The target is a YgiT-type zinc finger protein from Eubacteriales.

Target sequence: MFCDYCGRDTPCASVLRDRAVTIHGVRIPIQYKTHICGCCGEEIFDEAVETKIMQIAQEQYRKKKSILPAERLRKYMKENGLSPEEMAQKAECAVGEIIAASTGRLLDTNTDAKIKKAVGQ

Starting minibinder sequence: SMAEDFYNRILRVVEALRGYHERLEAAVAETGSKELDWAARLVFKAIVILKIIAEQLDYADDDEEVYLVFAGNKTTPEGMNRILDGLEEVVARN

Backbone model:
């Protein structure tokens, strides 16, 4: 694999490592597989590894804080004929926060709670 | 908010770095230069890290250190401003 510290392909070892990601003040410990450069000992950069860490962190945040699933919000809005603007008025939050929640971006727990209350959850 | 300002600022720097990365990749394809290949890989790494940091800073509290995705390093919004100042200068020169 290419080591960006050494500037060349190097032999590497597969290892398990620990990292923490913080989302809205919540610390999420993550164990992940990565590679260590056999020449300099640094962790090999890999976009797929970094993407997966963030996906895992976001999913654990959703689970830990019981975040309203985006699909449930979209379904509620469709069934009740609500525009994002109307849903924002109902939830007493910003339209941008409704758009974010409905597209899968993570909200803090206070804003999420407002939306849950508005949809009856 | 300050986090939204960082998010947008970082995305503008990312777009400029994407253009630079594309030029480096073209130069590598034409010349086979190992030094340009190394530079292209570092620029790509910076792009990925900046996008992840933007999301983490968007989620951070005012006094919270943000994890840099690479190597477990942490920074703050103030520390990120210094990094962005430097990157904007590099982009302006190239």
């Amino acid at each position: 694999m290419f080591c960006d510290y050494c500037g060349r392909d190097t032999p590497c070892a597969s290892v398990l490592r620990d990292r923490a990601v913080t989302i809205h003040g919540v610390r999420i410990p993550i164990q992940y597989k990565t590679h260590i450069c056999g020449c300099c000992g640094e962790e090999i950069f890999d976009e797929a590894v970094e993407t997966k860490i963030m996906q895992i962190a976001q999913e654990q945040y959703r689970k830990k804080k019981s975040i309203l699933p985006a699909e449930r919000l979209r379904k509620y809005m469709k069934e009740n004929g609500l525009s994002p603007e109307e849903m924002a008025q109902k939830a007493e939050c910003a339209v941008g926060e409704i758009i974010a929640a409905s597209t899968g971006r993570l909200l803090d727990t206070n804003t999420d709670a407002k939306i849950k209350k508005a949809v009856g959850q | 908010s300050m986090a939204e300002d960082f998010y947008n600022r970082i995305l503008r720097v990312v777009e400029a770095l994407r253009g630079y990365h594309e030029r480096l990749e073209a130069a590598v394809a034409e010349t086979g230069s190992k030094e340009l290949d190394w530079a292209a890989r570092l620029v790509f790494k910076a792009i990925v890290i900046l996008k992840i940091i933007a999301e983490q800073l968007d989620y951070a509290d005012d006094d919270e250190e943000v994890y840099l995705v690479f190597a477990g390093n942490k920074t703050t919004p103030e520390g990120m401003n210094r990094i962005l100042d430097g990157l904007e200068e590099v982009v302006a020169r190239n």

All structures and binding outcomes described here are computed predictions, not experimental measurements.

## Trial 1: Positions 45 and 52

The starting binder is our first template, the design to beat. If Lys45 to Tyr and Ile52 to Leu were adopted, would they be worth keeping?

Prediction: No, binding declines sharply. In the template, Lys45 forms a salt bridge with target Asp4 and rests against target Phe45, while Ile52 meets target Glu50 and Met54. The variant cannot be placed reliably. Tyrosine has no positive charge, so losing the salt bridge is a plausible cause.

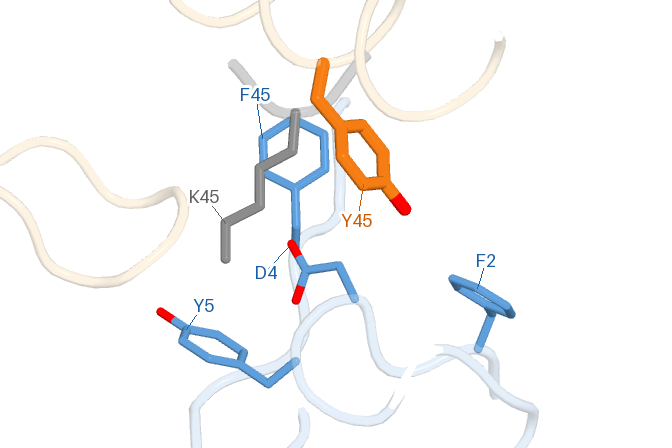
Lys45 to Tyr near target Asp4 and Phe45, with the old side chain gray, the new one orange and target residues blue. The close-ups each come from a single predicted structure, whose polar contacts are dashed; the description keeps to bonds found in a majority of the models.

## Trial 2: Positions 41 and 42

Would Arg41 to Leu and Leu42 to His strengthen the binder's grip?

Prediction: No, they weaken it greatly. Arg41 lies against target Phe2, and Leu42 against target Asp4. Leucine lacks arginine's reach, and histidine puts a polar ring in place of an aliphatic side chain. Either could spoil the fit, but the variant has no dependable bound structure to check.

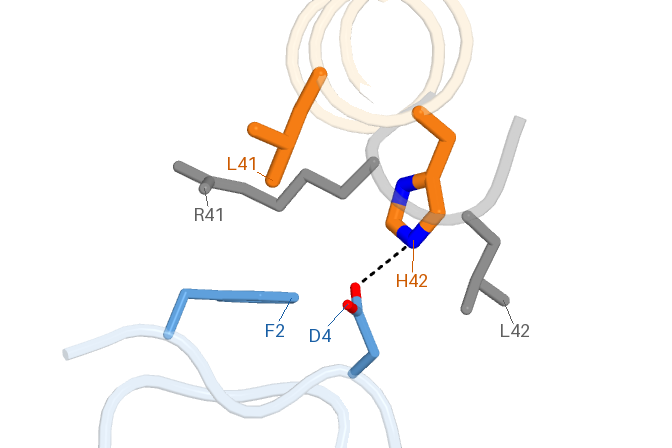
Arg41 to Leu and Leu42 to His beside target Phe2 and Asp4.

## Trial 3: Position 38

Does Trp38 to His give better affinity than the template has?

Prediction: No, far poorer affinity. Trp38 covers target Phe2, Cys6 and Gly7 and hydrogen bonds to the backbone of target Asp4. Where histidine would sit is uncertain, but its smaller ring probably cannot span that patch.

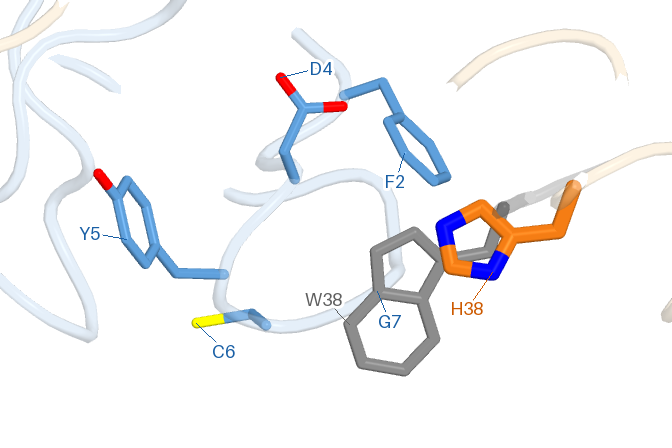
Trp38 to His among target Phe2, Asp4, Cys6 and Gly7.

## Trial 4: Positions 52 and 59

Would Ile52 to Lys and Tyr59 to Asn be worth keeping?

Prediction: No, binding falls steeply. Ile52 touches target Glu50 and Met54, while Tyr59 nestles against target Ile23, His24 and Leu106. Both replacements are much more polar and may give up hydrophobic contact, although no trustworthy complex emerges to show it.

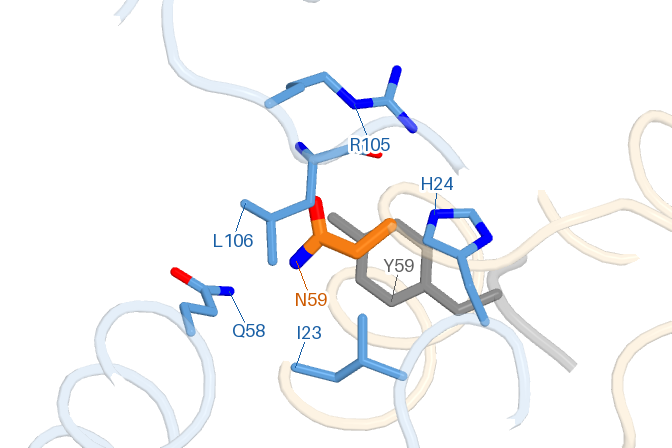
Tyr59 to Asn, overlaid on the template's pose, near target Ile23, His24 and Leu106.

## Trial 5: Position 38

Would Trp38 to Arg tighten the grip?

Prediction: No, it loosens it severely. The binder's placement becomes uncertain. Arginine is long and can donate hydrogen bonds, yet fares badly, as histidine does. This suggests that target Phe2, Cys6 and Gly7 favor tryptophan's broad aromatic face.

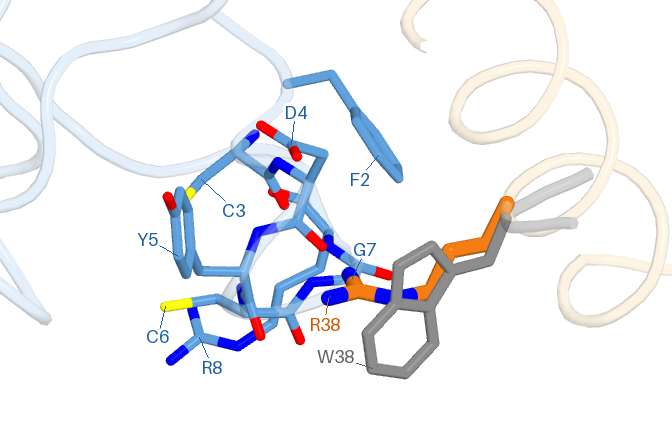
Trp38 to Arg, overlaid on the template's pose, near target Phe2, Asp4, Cys6 and Gly7.

## Trial 6: Positions 41 and 44

Do Arg41 to Trp and Phe44 to Asp improve on the template's affinity?

Prediction: No, affinity is poorer. Arg41 contacts target Phe2, and Phe44 leans on target Phe45 and Glu47. The new contacts are unclear. Aspartate may be repelled by target Glu47, though the bulky tryptophan could also contribute.

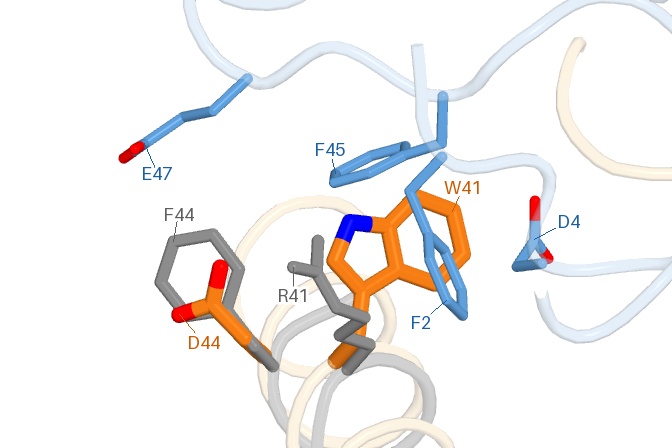
Arg41 to Trp and Phe44 to Asp, overlaid on the template's pose, near target Phe2, Phe45 and Glu47.

## Trial 7: Positions 45 and 59

If Lys45 to Leu and Tyr59 to His were adopted, would they deserve to stay?

Prediction: No, binding declines greatly. No reliable arrangement is found. Leucine cannot reproduce lysine's salt bridge to target Asp4, and histidine offers target Ile23 and Leu106 a smaller, more polar ring. Either could account for the loss.

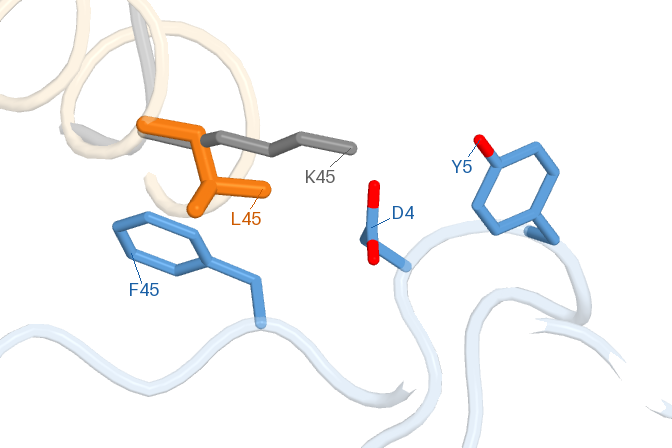
Lys45 to Leu, overlaid on the template's pose, beside target Asp4, Tyr5 and Phe45.

## Trial 8: Positions 59 and 67

Would Tyr59 to Asp and Tyr67 to Leu strengthen the binder's hold?

Prediction: No, the hold is far weaker. Tyr67 only grazes target Ala20 and Thr22, so suspicion falls on Asp59, which would bring a charge toward hydrophobic target Ile23 and Leu106. With paired edits and an unresolved complex, this remains an inference.

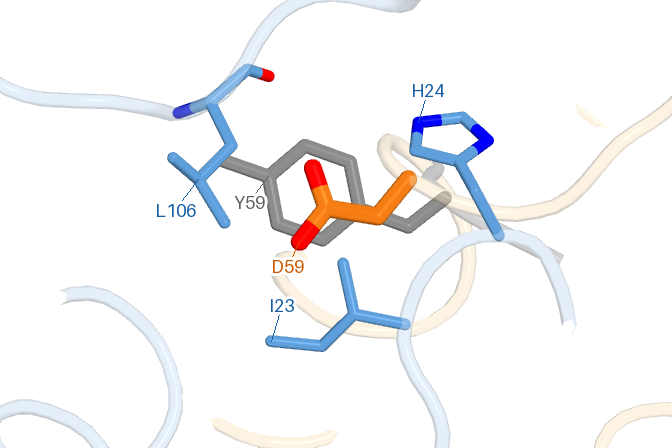
Tyr59 to Asp near target Ile23, His24 and Leu106.

## Trial 9: Position 59

Does Tyr59 to Val give better affinity than the template has?

Prediction: No, about equal affinity. Valine still touches target Ile23 and His24, but loses the contact with target Leu106 and the backbone hydrogen bond to His24. A small hydrophobic side chain apparently suffices here. The starting design remains the template.

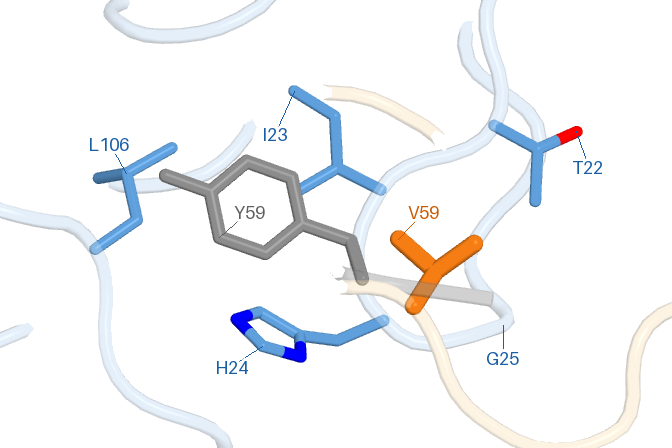
Tyr59 to Val near target Ile23, His24 and Leu106.

## Trial 10: Positions 44 and 59

Would Phe44 to His and Tyr59 to Met be worth keeping?

Prediction: Yes, binding improves. His44 trades phenylalanine's packing against target Phe45 and Glu47 for a hydrogen bond to that glutamate, plausibly a better match for a carboxylate. Met59 touches target Ile23 and Gln58 and retains the backbone hydrogen bond with target His24. Neither edit is tested alone, and both enter the template.

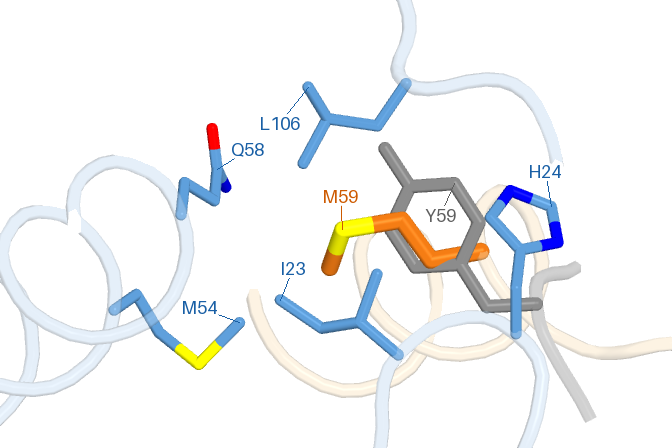
Tyr59 to Met among target Ile23, His24 and Gln58.

## Trial 11: Position 72

Would Gly72 to Asp strengthen how the binder grips the target?

Prediction: Yes, it strengthens binding. Gly72, on the binder's third helix, has no lasting contact with the target. Aspartate reaches a target strand, resting on its Val21 and hydrogen bonding to its Thr22, backbone included.

The binder also shifts. Its Ile49 meets target Phe45, its Met59 settles against target His24, and its Glu65 hydrogen bonds to the backbone of target Gly25, while its Asp61 stops leaning on that histidine. The gain may reflect both the new anchor and the repositioning. Asp72 joins the template.

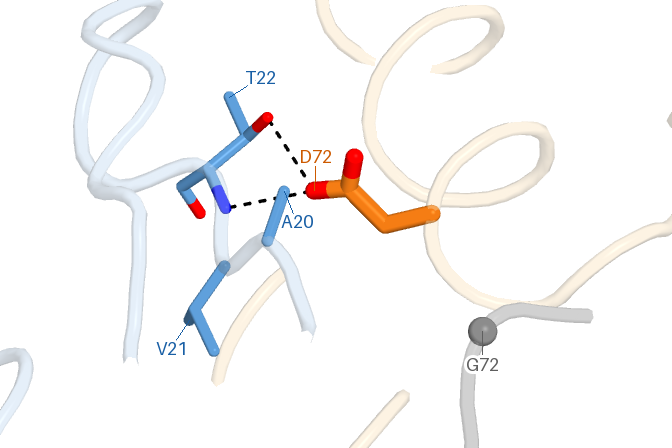
Gly72 to Asp beside target Ala20, Val21 and Thr22, with the old binder overlaid on the new pose.

## Trial 12: Position 49

Does Ile49 to Met raise affinity above the template's?

Prediction: No, affinity is about equal. Methionine keeps the contact with target Phe45 and extends to target Glu50. Touching a charged residue with a nonpolar side chain may add little. Ile49 stays.

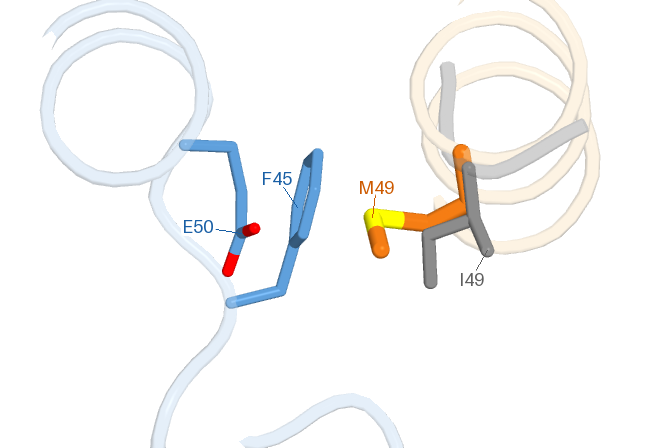
Ile49 to Met beside target Phe45 and Glu50.

## Trial 13: Position 56

If Gln56 to Val were adopted, would it be worth keeping?

Prediction: Not especially; binding barely changes. Glutamine hydrogen bonds to the backbone of target Thr22, whereas valine sits against target Met54. The hydrophobic contact seems to offset the lost polar one. The template keeps Gln56.

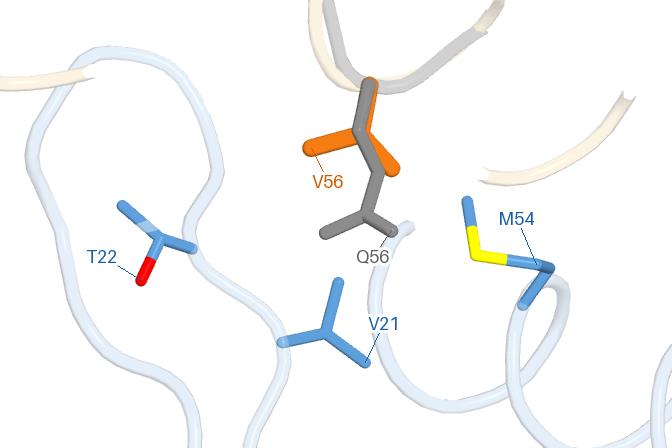
Gln56 to Val near target Val21, Thr22 and Met54.

## Trial 14: Positions 52 and 59

Would Ile52 to Leu and Met59 to Tyr tighten the grip?

Prediction: Yes, binding strengthens. Leucine, like isoleucine, touches target Glu50 and Met54. Tyrosine preserves methionine's contacts with target Ile23, His24 and Leu106, adds target Met54 and Arg105, and hydrogen bonds to target Gln58. Elsewhere, binder Asp61 regains target His24 and no longer sits near the like charge of target Asp108, while binder Asp72 picks up target Ala20.

Tyrosine reaches more of the target than in the starting design, so a residue's value may depend on its surroundings. Credit still belongs to the pair, and both are carried forward. Leucine's acceptance here also points to Tyr45 as the likelier problem in trial 1.

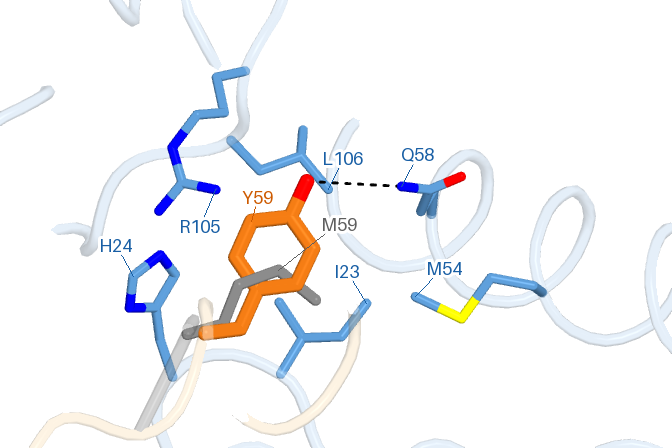
Met59 to Tyr among target Ile23, His24, Met54, Gln58, Arg105 and Leu106.

## Trial 15: Position 45

Does Lys45 to Arg give better affinity than the template has?

Prediction: No, about the same. Arginine keeps the salt bridge to target Asp4 and the contact with target Phe45, adding packing and a hydrogen bond with target Tyr5. The shared positive charge appears to matter more than these extras. Lys45 stays.

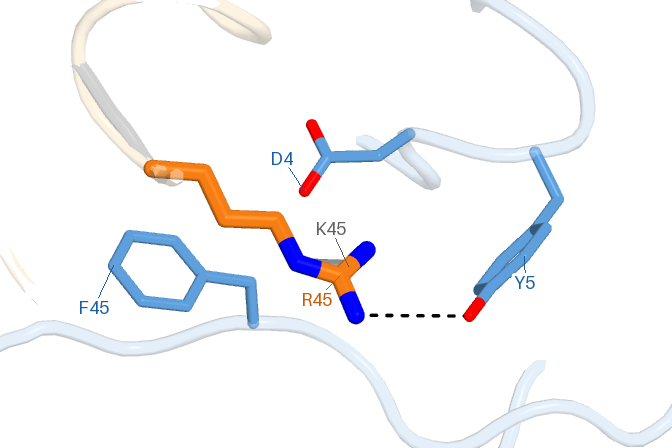
Lys45 to Arg beside target Asp4, Tyr5 and Phe45.

## Trial 16: Positions 38 and 49

Would Trp38 to Tyr and Ile49 to Ala be worth adopting?

Prediction: No, binding declines. Tyrosine holds on to target Phe2 but loses target Cys6, Gly7 and the hydrogen bond to the Asp4 backbone. Alanine still meets target Phe45 but falls short of target Glu50. Both shrink the interface, and the result fits the earlier preference for tryptophan.

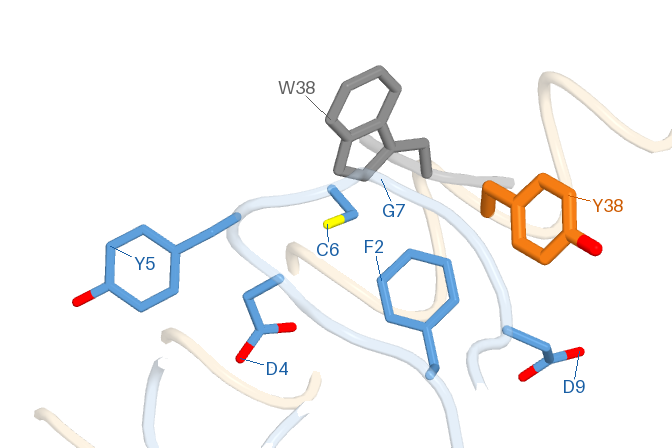
Trp38 to Tyr near target Phe2, Asp4, Cys6 and Gly7.

## Trial 17: Positions 45 and 55

Would Lys45 to Ile and Glu55 to Pro strengthen the binder's grip?

Prediction: No, they weaken it greatly. Isoleucine touches target Asp4 and Phe45 but forms no salt bridge. Proline gives up glutamate's contact with target Met54 and hydrogen bond to target Gln58, and may distort the binder's second helix. The binder shifts, parting its Leu42 from target Asp4, its Ile49 from target Glu50 and its Gln56 from target Val21.

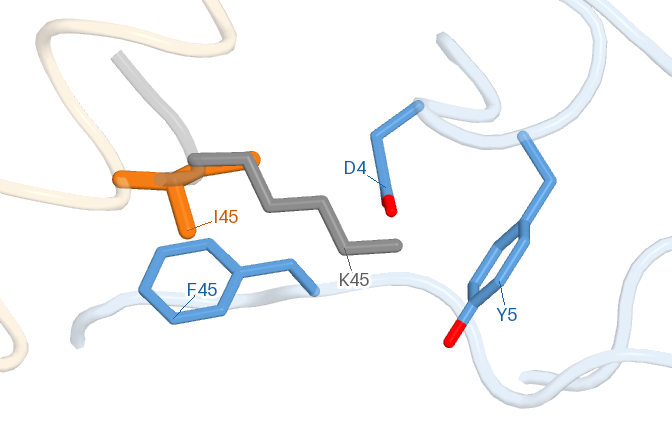
Lys45 to Ile beside target Asp4, Tyr5 and Phe45.

## The resulting design

The best design is the template from trial 14, predicted to bind far better than the start, with a confidently modelled interface. It carries Phe44 to His, Ile52 to Leu and Gly72 to Asp, with position 59 back at tyrosine.

Final sequence: SMAEDFYNRILRVVEALRGYHERLEAAVAETGSKELDWAARLVHKAIVILKLIAEQLDYADDDEEVYLVFADNKTTPEGMNRILDGLEEVVARN

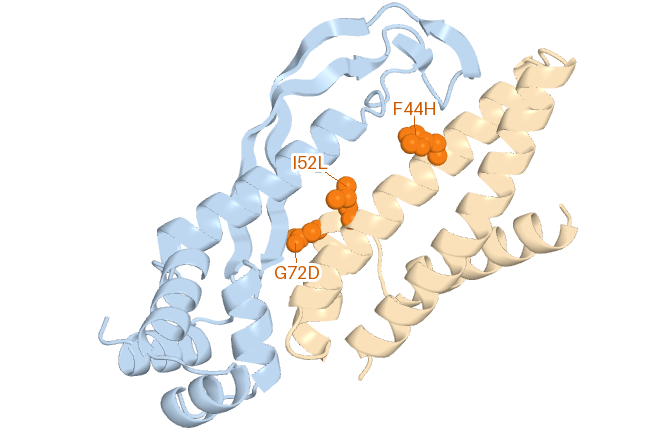
The final complex, with the target pale blue, the binder pale orange and side chains that differ from the start as orange spheres.

## What this target wants

The predictions favor an interface carried by the binder's second helix. At one end, they call for tryptophan at 38 against target Phe2, Cys6 and Gly7, and lysine or arginine at 45 opposite target Asp4. In the middle, they favor histidine at 44 to hydrogen bond with target Glu47, and an aliphatic residue at 52 against target Met54, though both lessons come from paired edits. At the far end, position 59 suits a side chain with hydrophobic surface, and tyrosine makes the widest contacts. On the third helix, aspartate at 72 reaches target Thr22 and improves predicted binding by itself.

The predictions argue against replacing Trp38. Less certainly, because the edits come in pairs, they also discourage removing the positive charge at 45, disturbing Arg41 and Leu42, and placing aspartate at 44, lysine at 52, proline at 55, or asparagine, histidine or aspartate at 59.